# Designing an antibody Fv against a Sinorhizobium Arm domain

The target is an Arm DNA-binding domain-containing protein from Sinorhizobium.

Target sequence: MPINKLSDKQVRGIKKPGNHADGGNLYLRVRENGSKSFIVKATIDKNQREWTIGSYGSEEHQFSLAEARKRRDEIMAHLG

Starting Fv, numbered sequentially along each chain: VH: EVQLVQSGAEVKKPGESLKISCKGSGYDFTDHDMHWVRQAPGQRLEWMGSINTETGQLAYNQKFKDRFVFSLDTSVSTAYLQISSLKAEDTAVYYCARDYNGTFAYWGQGTTVTVSS VL: DIQMTQSPSSVSASVGDRVTITCSASQGSGSWFNWYQQKPGKAPKLLIYHASNLQSGVPSRFSGSGSGTDFTLTISSLQPEDFATYYCQYGILMRGTFGGGTKLEIK

The two are predicted to dock like this:
């Protein structure tokens, strides 16, 4: 399965609401109000589960695409 | 301004049940998971579990998997903790805390529950 | 569930002292550690998030460090208002497990 499909330019510029796949169970979630966050989606015991990594950005408590990918790797290893 | 306001103190007898509310305001309620934390008198903080406020997905500390139920009413931006079959050892302060990027920067004021015969 | 071992359980120190509190997780996969201060009768207050980042409004005498399973909170010069209980927390996958706490008493 391909991973790391999104670019920094795409993450910054995407406005369409919904989940945009980066691969490796990582998604950029764009809400109706334009806010962006990174989430991990995985199937556990035949049920879809979702965990929020955090908000996209460069401010306090926010995540870059690179940081979100690192956190995705940590989450997936923990599930593992 | 983010605020979490919890329901008032409860005095109960063993075997009864109760439901604590936690109303969030000043933010989009479904953007942040809600956590529940217990603190018995003079004791440490105990993480009880959480609920995803968008999907209803639950995570429990195994210690609290029985008798403790988390729920939501998103139409009024409120999370609930229901405790059934109360025991004396359930005497504690119960906090709600908002998850933001893996941290709890905002907490409710706490709800004191006293269970005594 | 992840177990958190926080030490010491209590410490008595003087104003101006350097105080170090440690926290170890039974397993680790990153830097999802936070530190909180709690005063009697009040909800906890976030001090340090994601191992080493100082929360807005928290004095710079507080610092956090560490990675993997071992993390440290340091107060570089203890002040009278730092009398409190301190908790580490590991928060991943909708979880938020707390350490056992360290009660800091001022001599």
């Amino acid at each position: 399965m391909p991973i790391n499909k999104l670019s920094d330019k795409q993450v910054r510029g995407i406005k369409k609401p919904g989940n945009h796949a980066d691969g490796g169970n990582l998604y950029l979630r764009v809400r109706e109000n334009g806010s962006k966050s990174f989430i991990v989606k995985a199937t556990i015991d035949k049920n879809q589960r979702e965990w929020t990594i955090g908000s996209y950005g460069s401010e306090e408590h926010q995540f870059s695409l690179a940081e979100a990918r690192k956190r995705r790797d940590e989450i997936m290893a923990h599930l593992g | 301004e983010v605020q979490l306001v919890q329901s008032g103190a409860e005095v109960k007898k063993p075997g009864e049940s109760l439901k604590i509310s936690c109303k969030g305001s000043g933010y989009d309620f479904t953007d942040h998971d809600m956590h529940w934390v217990r603190q018995a008198p003079g004791q440490r903080l105990e993480w009880m579990g959480s609920i995803n406020t968008e999907t209803g997905q639950l995570a429990y500390n195994q210690k609290f998997k029985d008798r403790f139920v988390f729920s939501l009413d998103t139409s009024v931006s409120t999370a609930y903790l229901q405790i059934s079959s109360l025991k004396a050892e359930d005497t504690a302060v119960y906090y709600c805390a908002r998850d933001y990027n893996g941290t709890f920067a905002y907490w409710g004021q706490g709800t004191t529950v006293t269970v005594s015969s | 569930d992840i177990q958190m071992t926080q030490s010491p359980s209590s410490v008595s120190a003087s104003v101006g002292d350097r105080v170090t509190i440690t926290c170890s997780a039974s397993q680790g996969s990153g830097s999802w550690f936070n530190w909180y201060q709690q005063k009697p009768g009040k909800a906890p207050k976030l001090l340090i998030y994601h191992a080493s980042n100082l929360q807005s409004g928290v004095p710079s005498r507080f610092s956090g460090s560490g990675s993997g399973t071992d993390f440290t909170l340091t107060i570089s010069s203890l002040q009278p208002e730092d009398f409190a209980t301190y908790y580490c927390q590991y928060g991943i996958l909708m979880r938020g497990t707390f350490g056992g706490g360290t009660k800091l008493e001022i001599k």

Every structure and binding outcome here comes from computation, and none has been measured.

## CDR-L3 and the surrounding contacts

Q: Light-chain S29 grazes target E74, while light-chain L93 rests against target W51, I75, H78 and L79. Do S29T and L93F together strengthen the binder's hold?

A: No, predicted binding gets weaker, and the variant cannot be placed reliably on the target. A rigid aromatic ring may fit poorly where leucine sat, though this trial cannot separate the two substitutions.

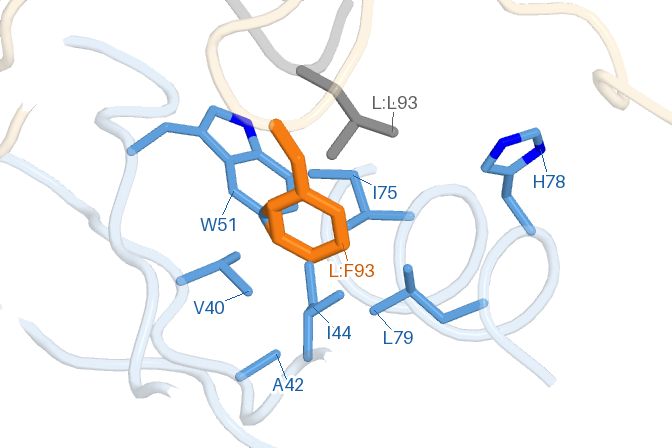
Light-chain L93F near target W51, I75, H78 and L79, with the old side chain gray, the new one orange and target residues blue. In every panel, a dashed line is a polar contact in that particular model; some don't hold up in repeat predictions, and the text doesn't count them.

Q: Heavy-chain T30 brushes target R31, and heavy-chain D31 forms a salt bridge with it. After T30S and D31N, is binding more or less avid?

A: Apparently neither; predicted binding looks unchanged, so the starting design stays. Heavy-chain S30 makes no lasting contact, and light-chain M94 leaves target W51. Heavy-chain N31 hydrogen-bonds to the arginine, suggesting that a neutral polar partner can stand in for the charge.

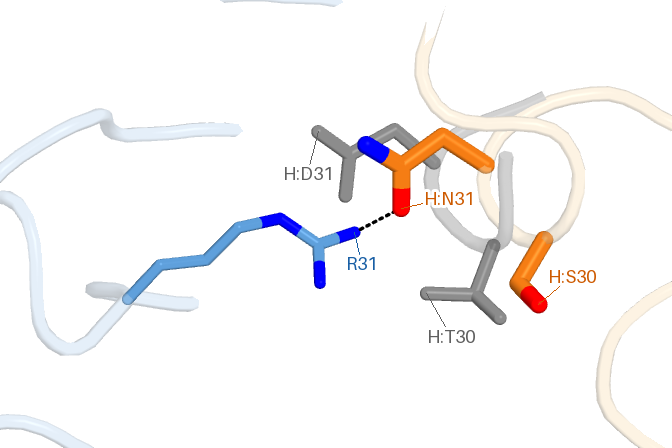
Heavy-chain T30S and D31N beside target R31.

Q: Light-chain I92 in CDR-L3 lies against target I75. Is I92E tolerated without loss of affinity?

A: No, predicted affinity is lost, and the binding pose becomes uncertain. A carboxylate is probably a poor partner for isoleucine, which offers nothing to compensate a charge shielded from water.

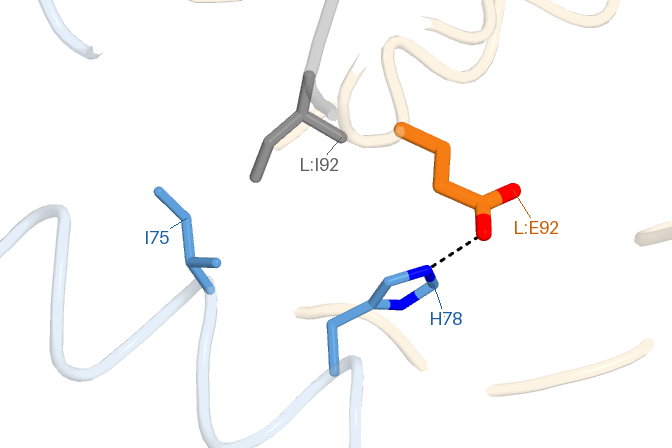
Light-chain I92E with target I75 and H78.

Q: Light-chain Y49, a framework residue, leans on target E60 and H61, and light-chain L93 sits among target W51, I75, H78 and L79. Does combining Y49L and L93R sacrifice binding strength?

A: Yes, modelled strength is sacrificed, and no dependable pose emerges. One substitution removes an aromatic ring and the other brings charge to a largely nonpolar patch, so either could be responsible.

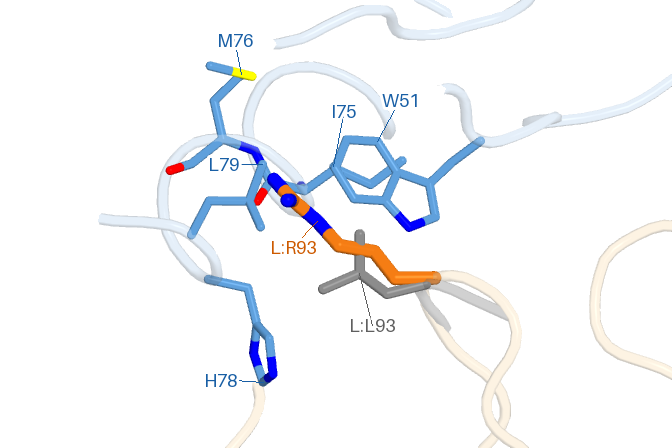
Light-chain L93R, laid onto the earlier design's pose, with target W51, I75, H78 and L79.

Q: This trial makes light-chain L93F alone, replacing the leucine that touches target W51, I75, H78 and L79. Is the effect on affinity positive, negative or null?

A: Negative, by prediction, and again the pose is unresolved. Phenylalanine is enough to do harm without S29T. Since both residues are hydrophobic, this patch seems to select for size and shape as well.

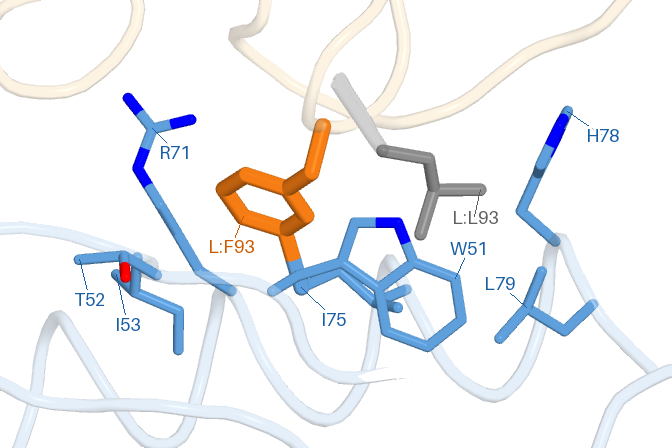
Light-chain L93F among target W51, I75, H78 and L79.

Q: Heavy-chain T103 in CDR-H3 contacts target H61, and light-chain M94 in CDR-L3 contacts target W51. Is the variant with T103S and M94Q worth pursuing?

A: Yes, it is predicted to bind better and becomes the best design so far. Heavy-chain S103 only skims target H61, light-chain Q94 only skims target E50 and W51, and light-chain L93 lets go of target I75. However, heavy-chain D28, Q57 and N101 gain hydrogen bonds to target N33, R49 and S55, respectively. The binder may be settling differently, but neither substitution can take the credit alone.

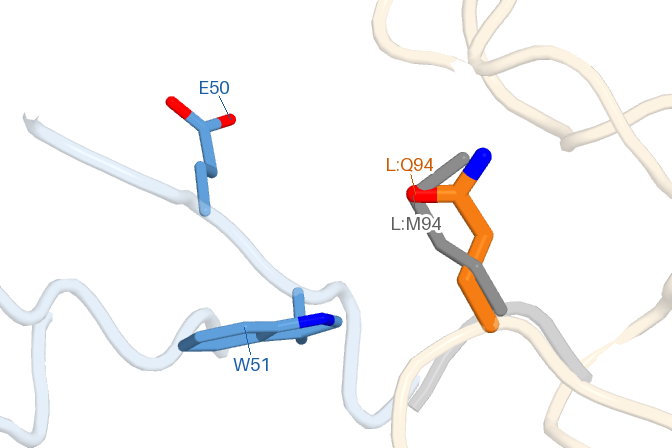
Light-chain M94Q next to target E50 and W51.

## The light chain opposite target H61 and R71

Q: Light-chain Y49 lies along E60 and H61 in a target loop. Does Y49D strengthen the hold on the target?

A: No, computed binding gets much weaker, with no trustworthy pose. Aspartate gives up the broad ring and would put negative charge near target E60, and both changes plausibly hurt.

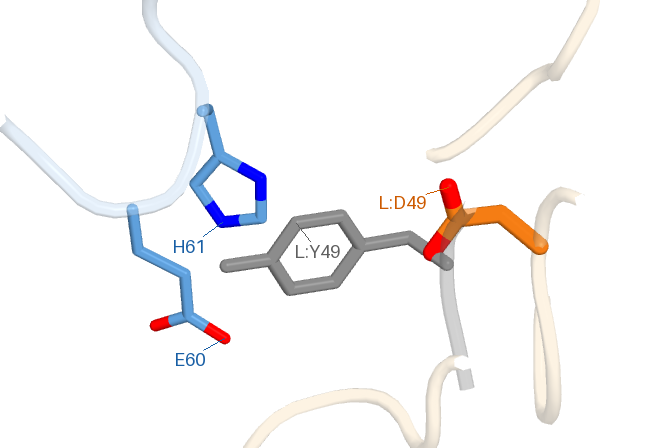
Light-chain Y49D opposite target E60 and H61.

Q: Light-chain S31 in CDR-L1 hydrogen-bonds to target R71. After S31R, does the binder bind more or less avidly?

A: Far less avidly, the prediction suggests, and its placement is unclear. A long, positive side chain may be both crowded and repelled near target K70 and R71.

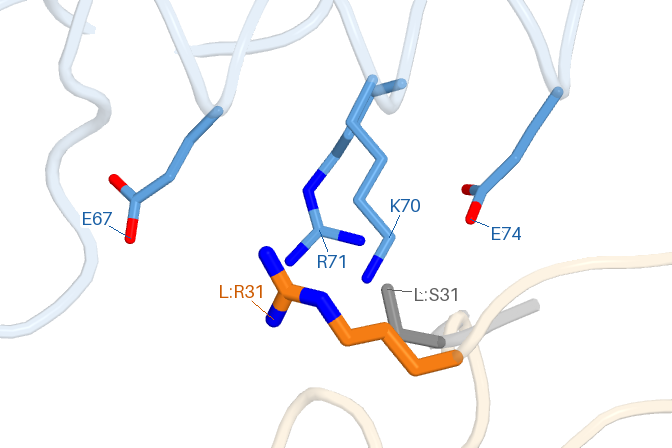
Light-chain S31R, laid onto the earlier design's pose, with target E67, K70, R71 and E74.

Q: Light-chain H50 in CDR-L2 presses against target F63 and hydrogen-bonds to target R71. Is H50I tolerated without loss of affinity?

A: No, expected affinity falls. Isoleucine hardly reaches target F63 and has no polar group for R71, while heavy-chain D28, D31 and N101 also lose contacts. Histidine probably suits this spot because it offers both a flat ring and hydrogen bonding.

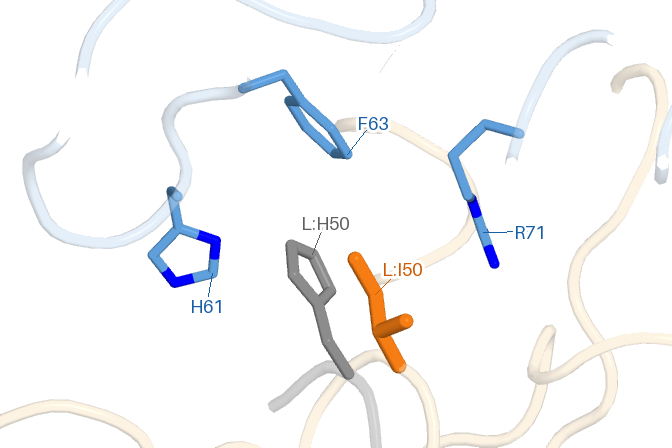
Light-chain H50I with target H61, F63 and R71.

Q: Light-chain S31 has its hydrogen bond to target R71, whereas light-chain G96 in CDR-L3 makes no consistent target contact. Do S31T and G96A together sacrifice binding strength?

A: Yes, a great deal of predicted strength is sacrificed, and the complex has no well-defined arrangement. Each substitution adds just a methyl group. Threonine might crowd the interface or alanine might distort the loop, but the pair leaves this open.

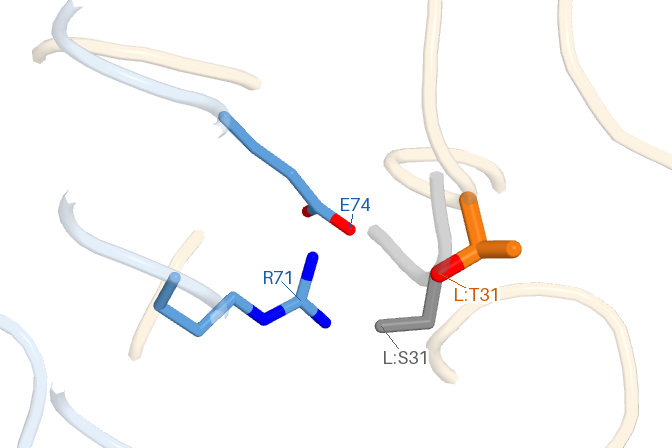
Light-chain S31T near target R71 and E74.

## CDR-L1 and CDR-L3 along the target helix

Q: In the best design so far, light-chain L93 nestles against target W51, H78 and L79. Is the effect of L93S on affinity positive, negative or null?

A: Strongly negative in the model, which finds no convincing pose. Serine is probably too small and polar to cover this patch. Together with the phenylalanine and arginine variants, this points to a need for a medium-sized aliphatic side chain.

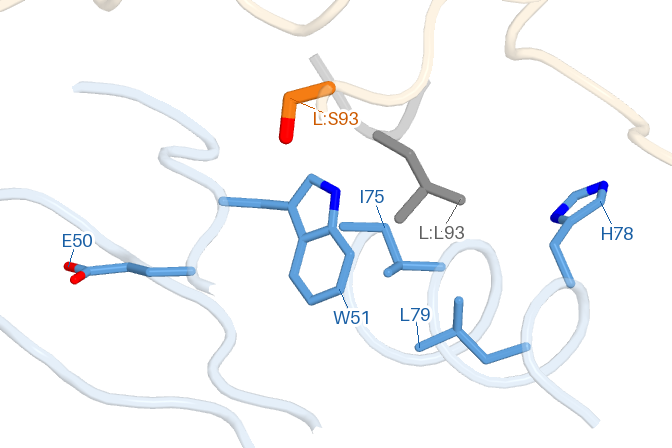
Light-chain L93S with target W51, I75, H78 and L79.

Q: Light-chain S31K replaces the serine that hydrogen-bonds to target R71. Is this variant worth pursuing for binding?

A: No, it is predicted to bind worse. The lysine ends up close to the like charge of target K70, and the heavy chain trades several contacts for others. Repulsion fits the lysine and arginine results, while a preference for a small residue would also cover the threonine variant.

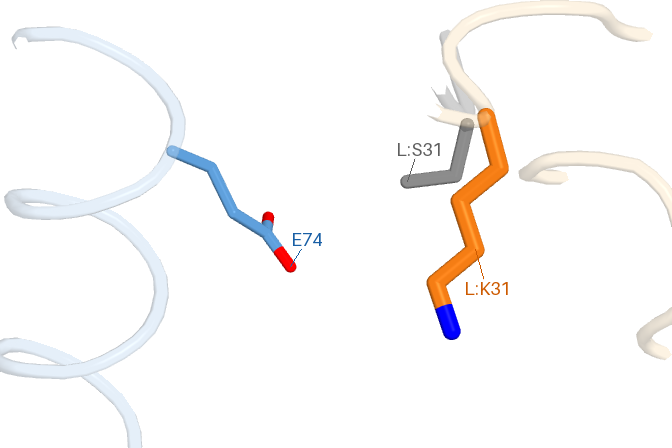
Light-chain S31K and target E74, with the old binder laid onto the new pose.

Q: Light-chain G91 in CDR-L3 has no persistent contact with the target. Does G91L strengthen the binder's hold?

A: Yes, it greatly strengthens predicted binding, giving a new best design so far. The backbone of light-chain L91 hydrogen-bonds to target R71, and neighboring I92 gains contact with target E74, although heavy-chain D28 and D31 and light-chain W32 each give up a contact. Because the new bond uses the backbone, leucine may work by holding the loop in a shape that flexible glycine does not maintain.

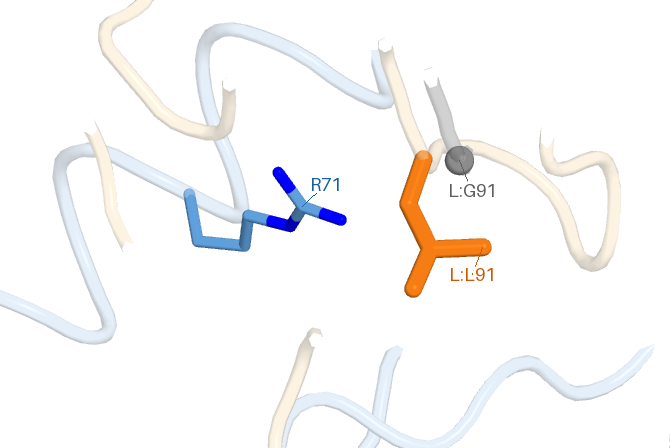
Light-chain G91L beside target R71.

Q: Light-chain Y90 hydrogen-bonds to target E74 and H78 and leans on E74, while light-chain I92 touches target E74, I75 and H78. After Y90I and I92L, is binding more or less avid?

A: Apparently neither; computed binding holds about level, and the pair is not kept. Light-chain I90 loses touch with the target, and L92 retains only target H78. New contacts from heavy-chain T30 and N101 and light-chain W32 may compensate, or the lost ones may have contributed little.

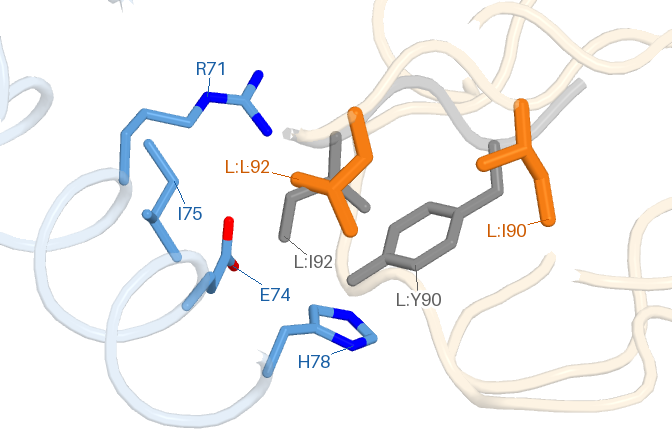
Light-chain Y90I and I92L with target R71, E74, I75 and H78.

## CDR-H2 and the contacts around target H61

Q: Heavy-chain T55 in CDR-H2 makes only glancing contact with target E50. Is T55I tolerated without loss of affinity?

A: Yes, and predicted affinity even improves, making this the best design so far. Isoleucine touches target E50 just as lightly, and the only gain is heavy-chain N101 settling against target S55. These contacts do not readily explain the improvement.

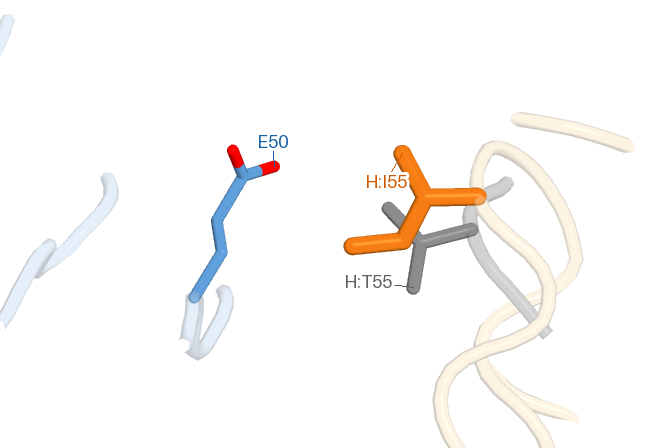
Heavy-chain T55I near target E50.

Q: Light-chain Y49 covers target E60 and H61 and now also hydrogen-bonds to the H61 backbone. Does Y49N sacrifice binding strength?

A: Yes, modelled strength drops. Asparagine scarcely reaches target H61, and the hydrogen bond is gone. Variants with leucine, aspartate and asparagine here all fare worse, suggesting that tyrosine's reach and ring both matter.

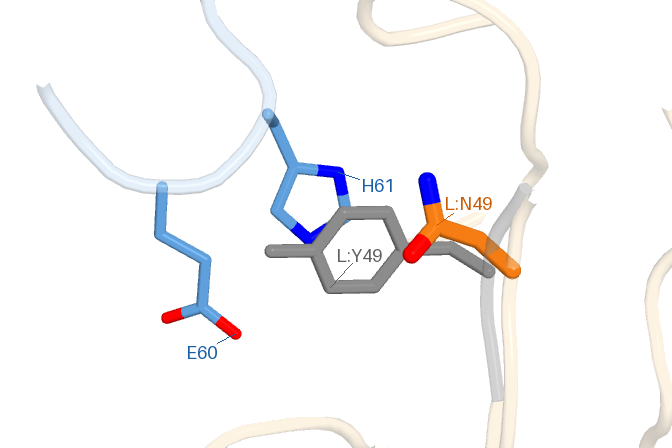
Light-chain Y49N opposite target E60 and H61.

Q: Heavy-chain I55 grazes target E50, while light-chain W32 lies against target F63, R71 and E74 and hydrogen-bonds to E74. Is the joint effect of I55H and W32E positive, negative or null?

A: Strongly negative for predicted affinity. The binder shifts, with heavy-chain H55 touching and hydrogen-bonding to target E50, and light-chain E32 doing the same with target H78. Heavy-chain N101 loses its contacts with target G54 and the S55 backbone. Removing the broad tryptophan is a plausible cause, though neither substitution is tested alone.

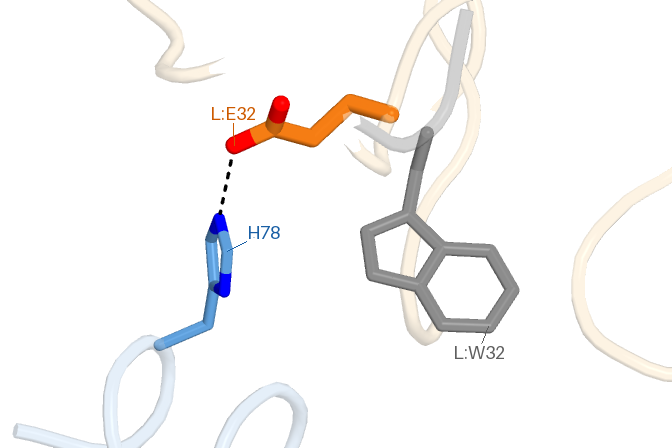
Light-chain W32E and target H78, with the old binder laid onto the new pose.

Q: Heavy-chain S103 skims target H61, and the light-chain L91 backbone hydrogen-bonds to target R71. Is a variant restoring both starting residues, through S103T and L91G, worth pursuing?

A: No, it is expected to bind far worse. Heavy-chain T103 contacts and hydrogen-bonds to target H61, but light-chain G91 disengages, and heavy-chain N101 and light-chain Y49 each lose a hydrogen bond. Given the large gain from G91L alone, its reversal probably accounts for much of the drop.

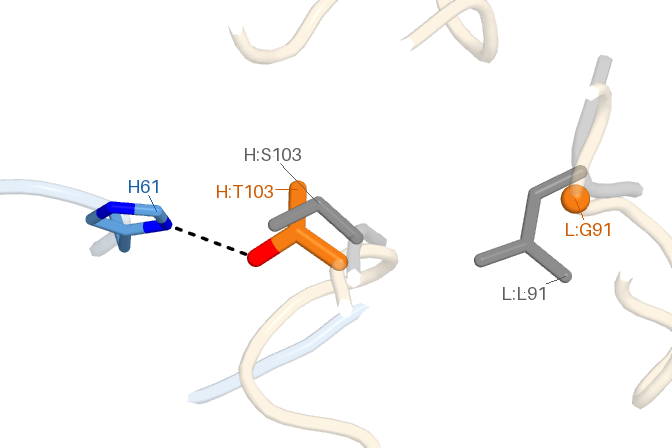
Heavy-chain S103T and light-chain L91G, shown with target H61.

## The whole interface

The best design overall carries heavy-chain T55I and T103S with light-chain G91L and M94Q. It is predicted to bind far better than the start, with a confidently modelled interface.

Final sequence: VH: EVQLVQSGAEVKKPGESLKISCKGSGYDFTDHDMHWVRQAPGQRLEWMGSINTEIGQLAYNQKFKDRFVFSLDTSVSTAYLQISSLKAEDTAVYYCARDYNGSFAYWGQGTTVTVSS VL: DIQMTQSPSSVSASVGDRVTITCSASQGSGSWFNWYQQKPGKAPKLLIYHASNLQSGVPSRFSGSGSGTDFTLTISSLQPEDFATYYCQYLILQRGTFGGGTKLEIK

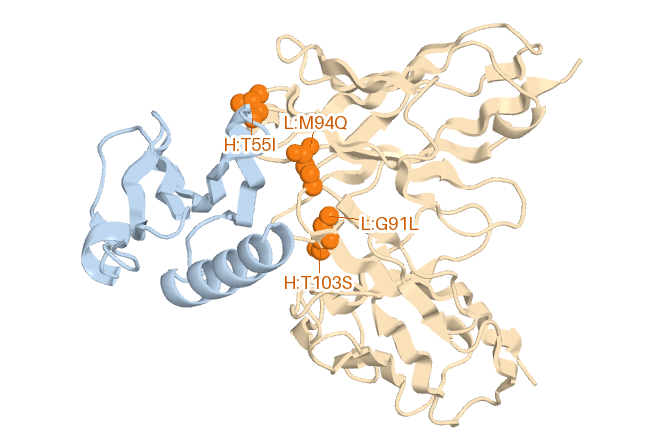
The final complex, with the target pale blue, the binder pale orange and side chains that differ from the start as orange spheres.

## What this target wants from a binder

Along the target helix, the predictions favor a well-shaped, nonpolar CDR-L3. Leucine at light-chain 91 gives the clearest gain, with a backbone hydrogen bond to target R71. Light-chain 92 suits isoleucine, or leucine when paired with Y90I, and light-chain 93 suits leucine against target W51, H78 and L79.

Across target E60, H61, F63 and R71, they favor rings that can also hydrogen-bond: light-chain Y49, H50 and probably W32. Light-chain 31 does best as a small serine.

On the heavy chain, D31 and E54 pair with target R31, and E54 also with target R29, although neutral N31 is tolerated alongside T30S. Heavy-chain Q57 and N101 supply hydrogen bonds around target R49 and S55, but neither is varied. The predictions also favor isoleucine at heavy-chain 55, and heavy-chain S103 together with light-chain Q94, for less obvious reasons.

They disfavor positive charge at light-chain 31, acidic residues at light-chain 49 and 92, glycine at light-chain 91, and bulky or polar replacements for light-chain L93. New hydrogen bonds alone are a poor guide, since several variants gain them while predicted binding weakens.